Antibody variants against a bacterial nuclear transport factor 2 family protein

Target (residues cited without a prefix): METLYSPDIVSIEAGAPEGQSREAHGLEAVLAKGQWWSDNHEVHSAVINGPFPHDDRFIVHMKYDVTFKPTGKRFPMEEGAHYTVRDGKIVKEEFFYHMG

Starting Fv (heavy chain H: and light chain L:, each numbered sequentially): VH: QVQLVQSGAEVKKPGASVKVSCKASGYTFTDYSNHWVRQAPGQGLEWMGTIYAGNGTKNYAQKFQGRVSMTRDTSTSTVYMELSSLRYEDTAVYYCARFGVTYSDSSDSYRINALEYWGQGTLVTVSS VL: QSVLTQPASVSGSPGQSITISCTGTSSNFFFSEYVSWYQQHPGKAPKLMIYEVNKRASGVSSRFSGSKSGNTASLTISGLQAEDEADYYCFSDYNIYSFVFGGGTKLTVL

All structures and binding effects described here are computed predictions, not laboratory measurements.

1. Is the H:I51T variant predicted to bind the target more strongly? No, it appears comparable, so the starting design remains the parent. Isoleucine and threonine both only graze P70 from CDR-H2. Elsewhere, H:S33 gains hydrogen bonds to the T71 and G72 backbone while L:N95 and L:S98 lose theirs to K73, which may even out.

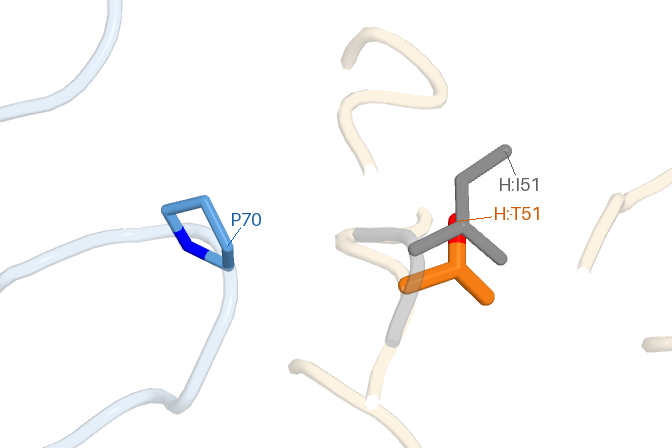
H:I51T beside P70, with the old side chain gray, the new one orange and the target blue. Here and below, any dashes link polar atoms that lie close in one sampled model; the text follows the consensus of the predictions, so the two can differ.

2. Is L:Y34Q a neutral change for predicted binding? Yes, and it is not kept. The CDR-L1 tyrosine rests against K73 and hydrogen-bonds to the R74 backbone. Glutamine gives up the packing but preserves the bond, suggesting that the aromatic ring is dispensable.

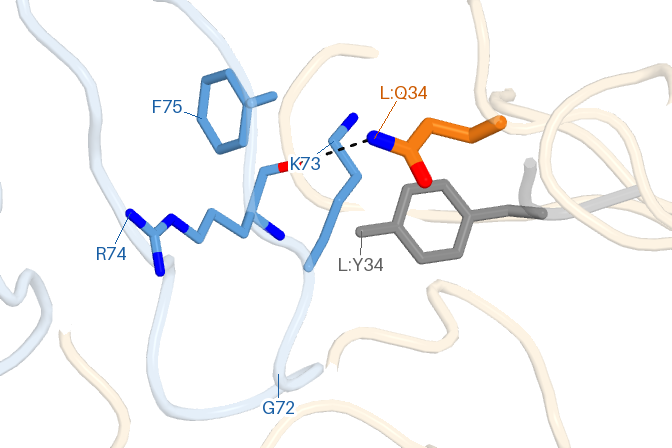
L:Y34Q with target residues G72 to F75.

3. Does H:S33D + L:F30K disrupt the modelled association with the target? Yes, it does, and the variant has no reliable placement. In the parent, H:S33 in CDR-H1 hydrogen-bonds to the P70 backbone, while L:F30 only brushes M99. Aspartate would make a poor partner for a backbone carbonyl, but either change could be responsible.

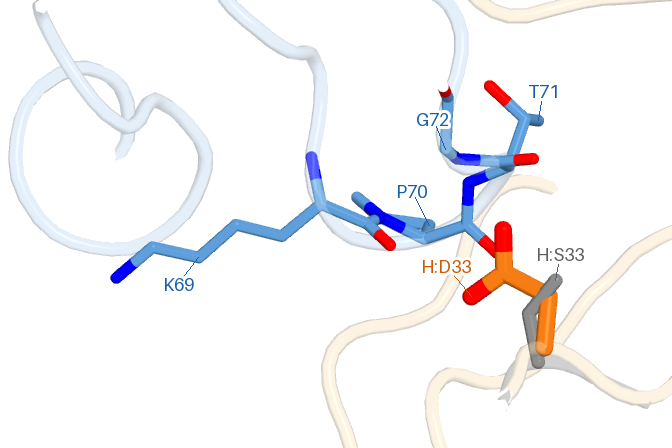
H:S33D laid onto the parent's pose, near K69 to G72.

4. Is H:Y52D + L:F99Y predicted to bind more strongly? No, it appears weaker, and its position on the target is uncertain. H:Y52 normally lies against K69 and P70, and L:F99 in CDR-L3 against T71 and K73. Aspartate removes a broad packing surface, while tyrosine adds a hydroxyl that may be hard to accommodate. Their effects cannot be separated.

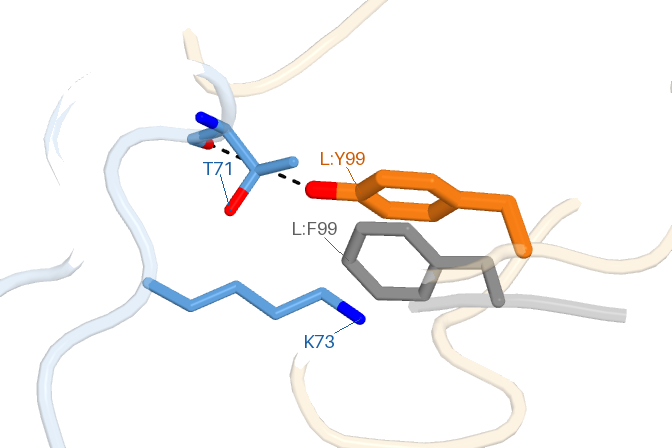
L:F99Y with T71 and K73.

5. Is H:F99R + L:Y97F neutral as far as predicted binding goes? No, it is detrimental, leaving no dependable pose. The parent's H:F99 in CDR-H3 just reaches T71, and L:Y97 sits against F68 and F75. Arginine may be unwelcome near the positively charged K73, or the tyrosine hydroxyl may be missed.

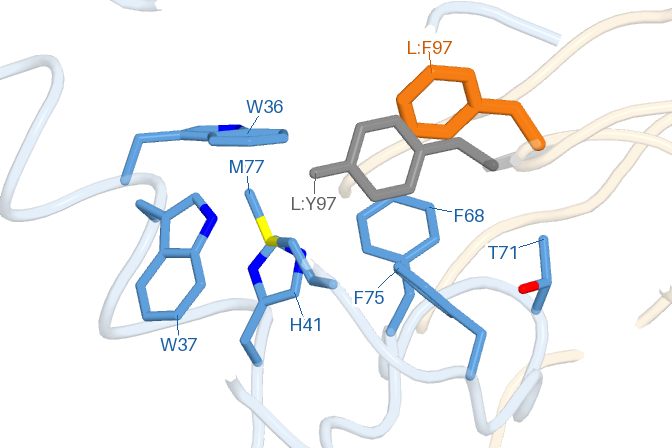
L:Y97F among target residues including H41, F68 and F75.

6. Does L:D93N + L:Y97W disrupt the predicted association? Yes, and no convincing complex emerges. Asparagine lacks the charge with which L:D93 forms a salt bridge to K73, and tryptophan needs more room than tyrosine beside F68 and F75. Either CDR-L3 change could explain the decline.

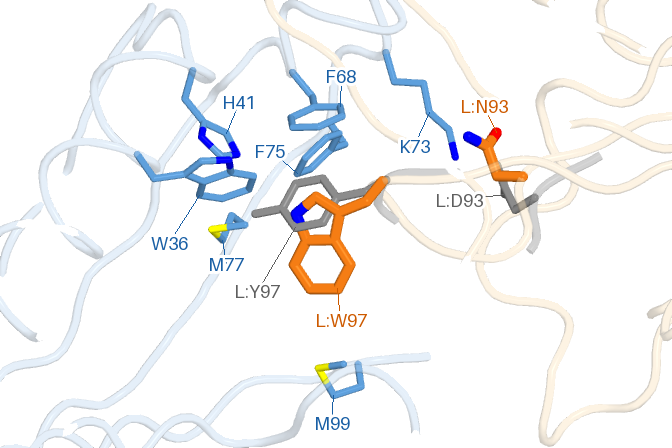
L:D93N + L:Y97W laid onto the parent's pose, near F68, K73 and F75.

7. Is H:K58P predicted to bind more strongly? Yes, it appears stronger and becomes the parent. Neither lysine nor proline makes a lasting target contact from this CDR-H2 position. However, H:S33 and H:H35 gain hydrogen bonds to the backbone of K69 and T71 respectively, and L:D93 now packs against K73. Proline may act indirectly by restricting the local backbone.

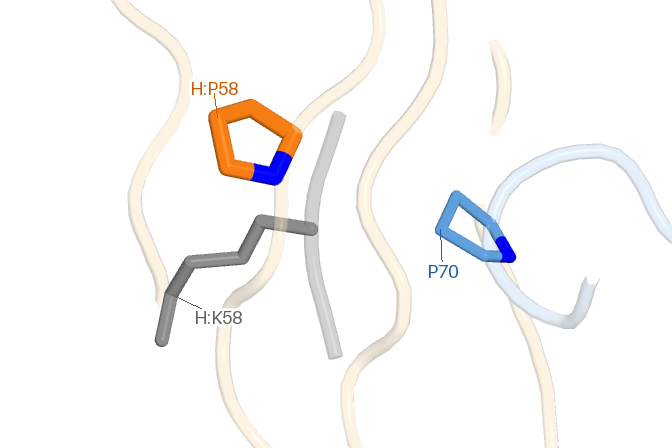
H:K58P with P70.

8. Is L:D93L neutral for predicted binding? No, it is strongly detrimental, and the pose becomes unreliable. Aspartate both packs against K73 and pairs with its charge, whereas leucine offers only a nonpolar surface. This single change points to the salt bridge as an anchor, consistent with the decline of the variant containing L:D93N.

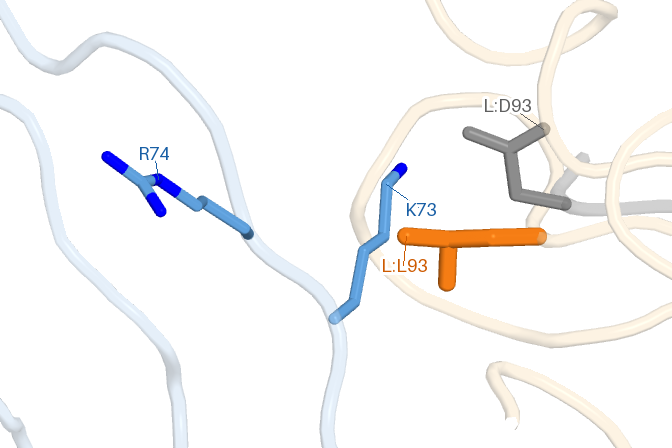
L:D93L laid onto the parent's pose, beside K73 and R74.

9. Does H:T57L + L:N95S disrupt the modelled association? Yes, severely, with no trustworthy placement left. In the parent, H:T57 nestles against W36, N40 and P70 and hydrogen-bonds to N40, a bond the bulkier leucine side chain cannot make. L:N95 bonds to K73 through its backbone, which serine could in principle still do. That casts suspicion on leucine without isolating it.

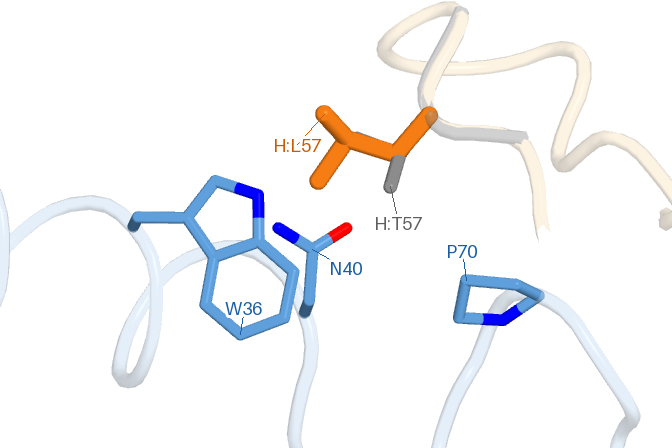
H:T57L laid onto the parent's pose, near W36, N40 and P70.

10. Is L:Y34E predicted to bind more strongly? No, it appears weaker. Glutamate gains a salt bridge with K73 but loses tyrosine's packing on R74 and its hydrogen bond to that residue's backbone. The bonds from H:R111 to T67 and from L:N95 to K73 also disappear. Since the tolerated glutamine retained the R74 bond, that bond may be worth more than another charge partner for K73.

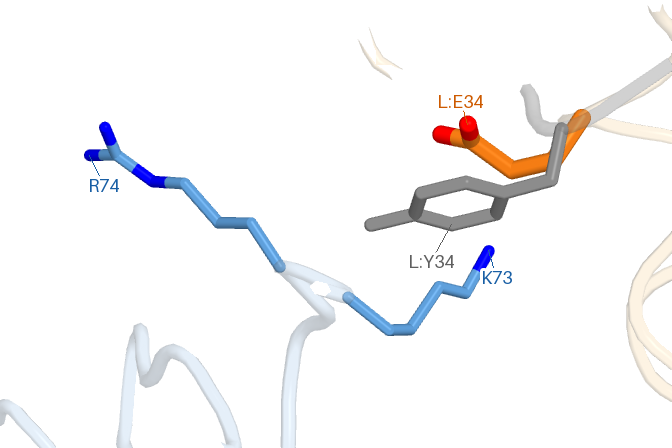
L:Y34E beside K73 and R74, with the parent laid onto the new pose.

11. Is H:T50G neutral as far as predicted binding goes? No, it is beneficial and is carried forward. The CDR-H2 threonine packs against P70 and T71 and hydrogen-bonds to the P70 backbone, while glycine hardly reaches P70. Yet H:I51 now forms a backbone-to-backbone bond with P70, H:W47 meets T71, and L:Y97 bonds to H41. H:S33 and H:R111 lose bonds to the target backbone, but removing the side chain apparently lets the target loop settle more favorably.

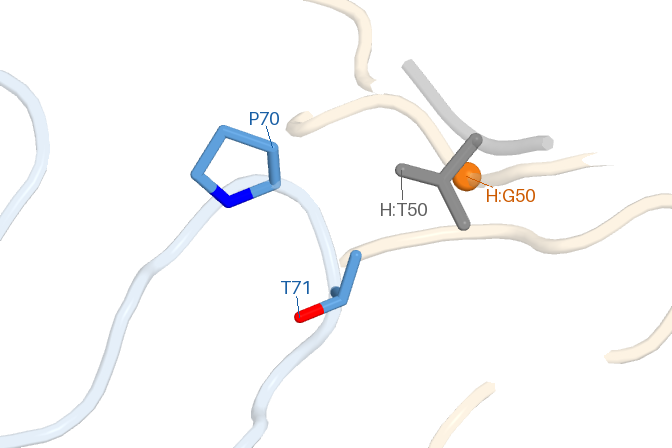
H:T50G with P70 and T71.

12. Does H:T102V disrupt the predicted association? No, it is essentially unaffected, and the parent stays. Both residues make only glancing contact with E42 from CDR-H3, so exchanging a hydroxyl for a methyl group probably matters little.

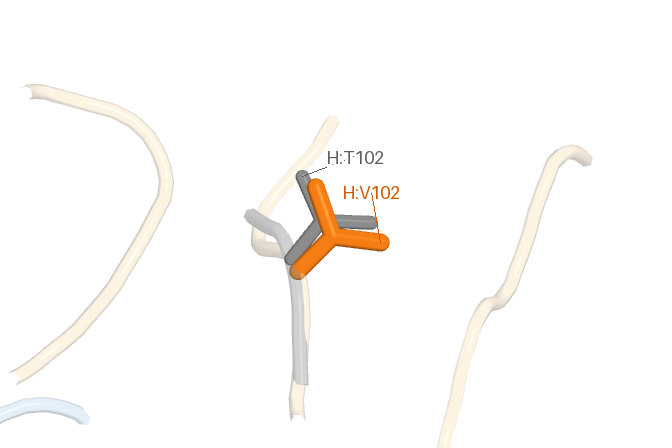
H:T102V, with no target residue close enough to be drawn.

13. Is H:N59S + L:F29L predicted to bind more strongly? No, it appears comparable and is not retained. Serine in CDR-H2 keeps asparagine's packing on F68 but not on T71, and leucine in CDR-L1 gives up phenylalanine's contact with M99 and G100. The lost contacts seem to contribute little.

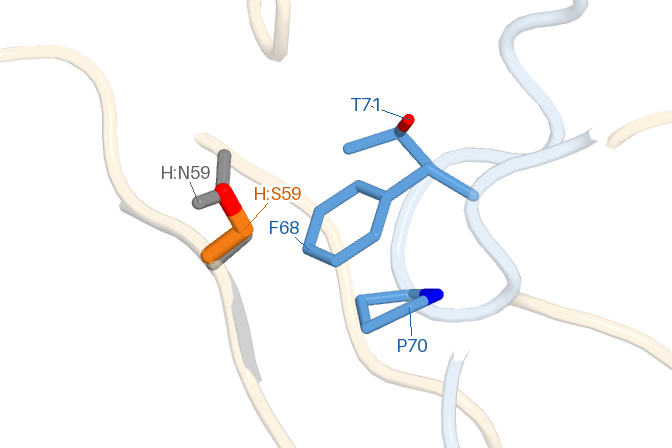
H:N59S with F68, P70 and T71.

14. Is H:Y103D + H:R111S neutral for predicted binding? No, the CDR-H3 pair is beneficial and joins the parent. Aspartate abandons tyrosine's packing on T67 and K69 and its bonds to the K69 and G72 backbone. Serine gives up arginine's salt bridge with E42 and hydrogen bond to T67, but rests against T67 and R74 without placing a positive charge beside R74. Meanwhile H:D108 pairs with R74, H:Y110 bonds to E42, and H:F99 reaches K73. Relief of repulsion is a plausible reason, though neither change is tested alone.

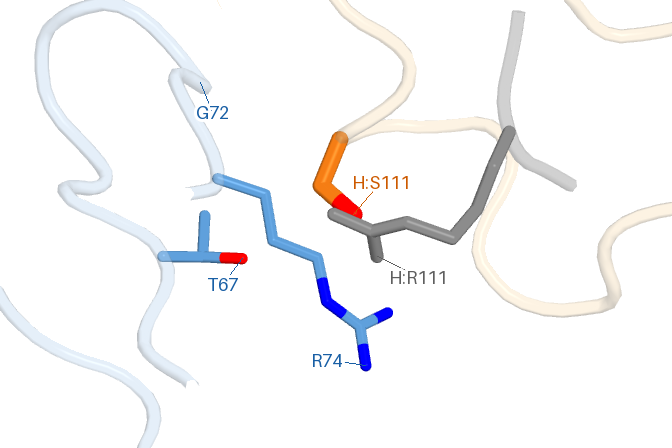
H:R111S near T67, G72 and R74, with the parent laid onto the new pose.

15. Does H:S111T + L:Y34G disrupt the modelled association? Yes, it is weakened. Threonine packs against T67 and R74 as serine does, but glycine loses tyrosine's bond to the R74 backbone and its contact with F75. H:N113 also leaves K73, and L:Y97 loses a backbone bond to T71. Glycine is the likelier cause, echoing the loss of the R74 bond with L:Y34E, but the pairing leaves this unproven.

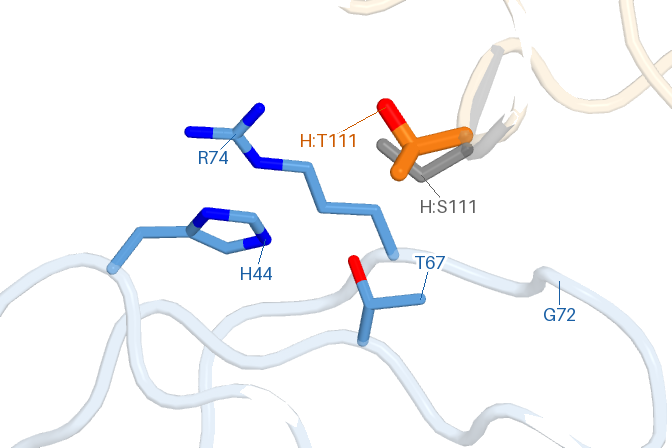
H:S111T with H44, T67, G72 and R74.

16. Is H:F99W + H:S111D predicted to bind more strongly? Yes, it appears stronger, and both changes are kept. Tryptophan preserves phenylalanine's packing along T71, G72 and K73 and adds a hydrogen bond to the G72 backbone, which its ring NH can supply. Aspartate retains serine's packing, hydrogen-bonds to H44 and T67, and takes over the R74 salt bridge from H:D108. These gains seem to outweigh the like charge of nearby E42 and the lost contacts of H:W47 with T71 and L:Y97 with H41. Either change, or both, may deserve the credit.

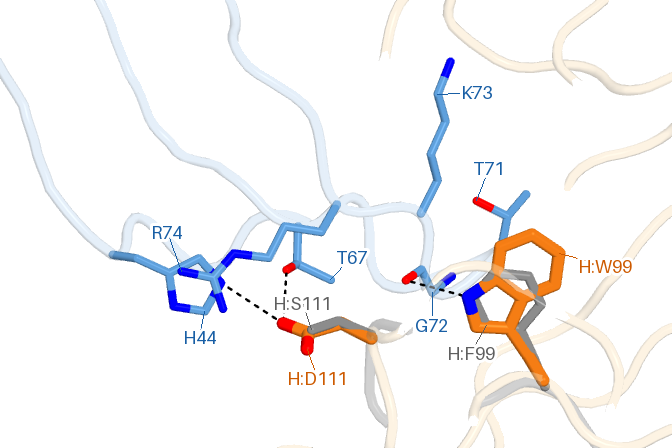
H:F99W + H:S111D with H44, T67 and T71 to R74.

This last variant is the best overall, with a confidently modelled interface and much better predicted binding than the start. It carries H:T50G + H:K58P + H:F99W + H:Y103D + H:R111D, with the light chain unchanged.

Final sequence: VH: QVQLVQSGAEVKKPGASVKVSCKASGYTFTDYSNHWVRQAPGQGLEWMGGIYAGNGTPNYAQKFQGRVSMTRDTSTSTVYMELSSLRYEDTAVYYCARWGVTDSDSSDSYDINALEYWGQGTLVTVSS VL: QSVLTQPASVSGSPGQSITISCTGTSSNFFFSEYVSWYQQHPGKAPKLMIYEVNKRASGVSSRFSGSKSGNTASLTISGLQAEDEADYYCFSDYNIYSFVFGGGTKLTVL

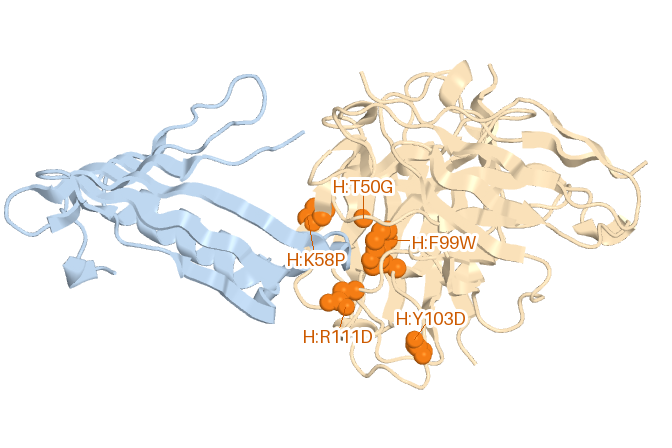
The final complex, with the target pale blue, the binder pale orange and side chains that differ from the start as orange spheres.

What does this target want from a binder? The predictions favor a close fit around T67 to F75, especially the turn at P70 and T71. Its backbone takes hydrogen bonds from H:S33, H:H35 and the main chain of H:I51, helped by glycine at H:50 and, indirectly, proline at H:58. Aromatic side chains cover this stretch: H:Y52 on K69, L:Y97 on F68, L:F99 on T71 and K73, and H:W99 along T71 to K73. At the edges, the small polar H:T57 bonds to N40, and H:Y110 to E42.

The predictions also favor well-placed acidic partners for the target's basic residues: L:D93 for K73, which has the clearest support, and H:D111 for R74. A neutral hydrogen-bonding residue, tyrosine or glutamine, suits L:34, although in the final model it is H:N113 that bonds to the R74 backbone. The changes to avoid are removing the charge at L:93 and introducing glutamate at L:34. On the weaker evidence of paired changes, the predictions also disfavor arginine at H:99 or H:111, aspartate at H:33 or H:52, leucine at H:57 and glycine at L:34.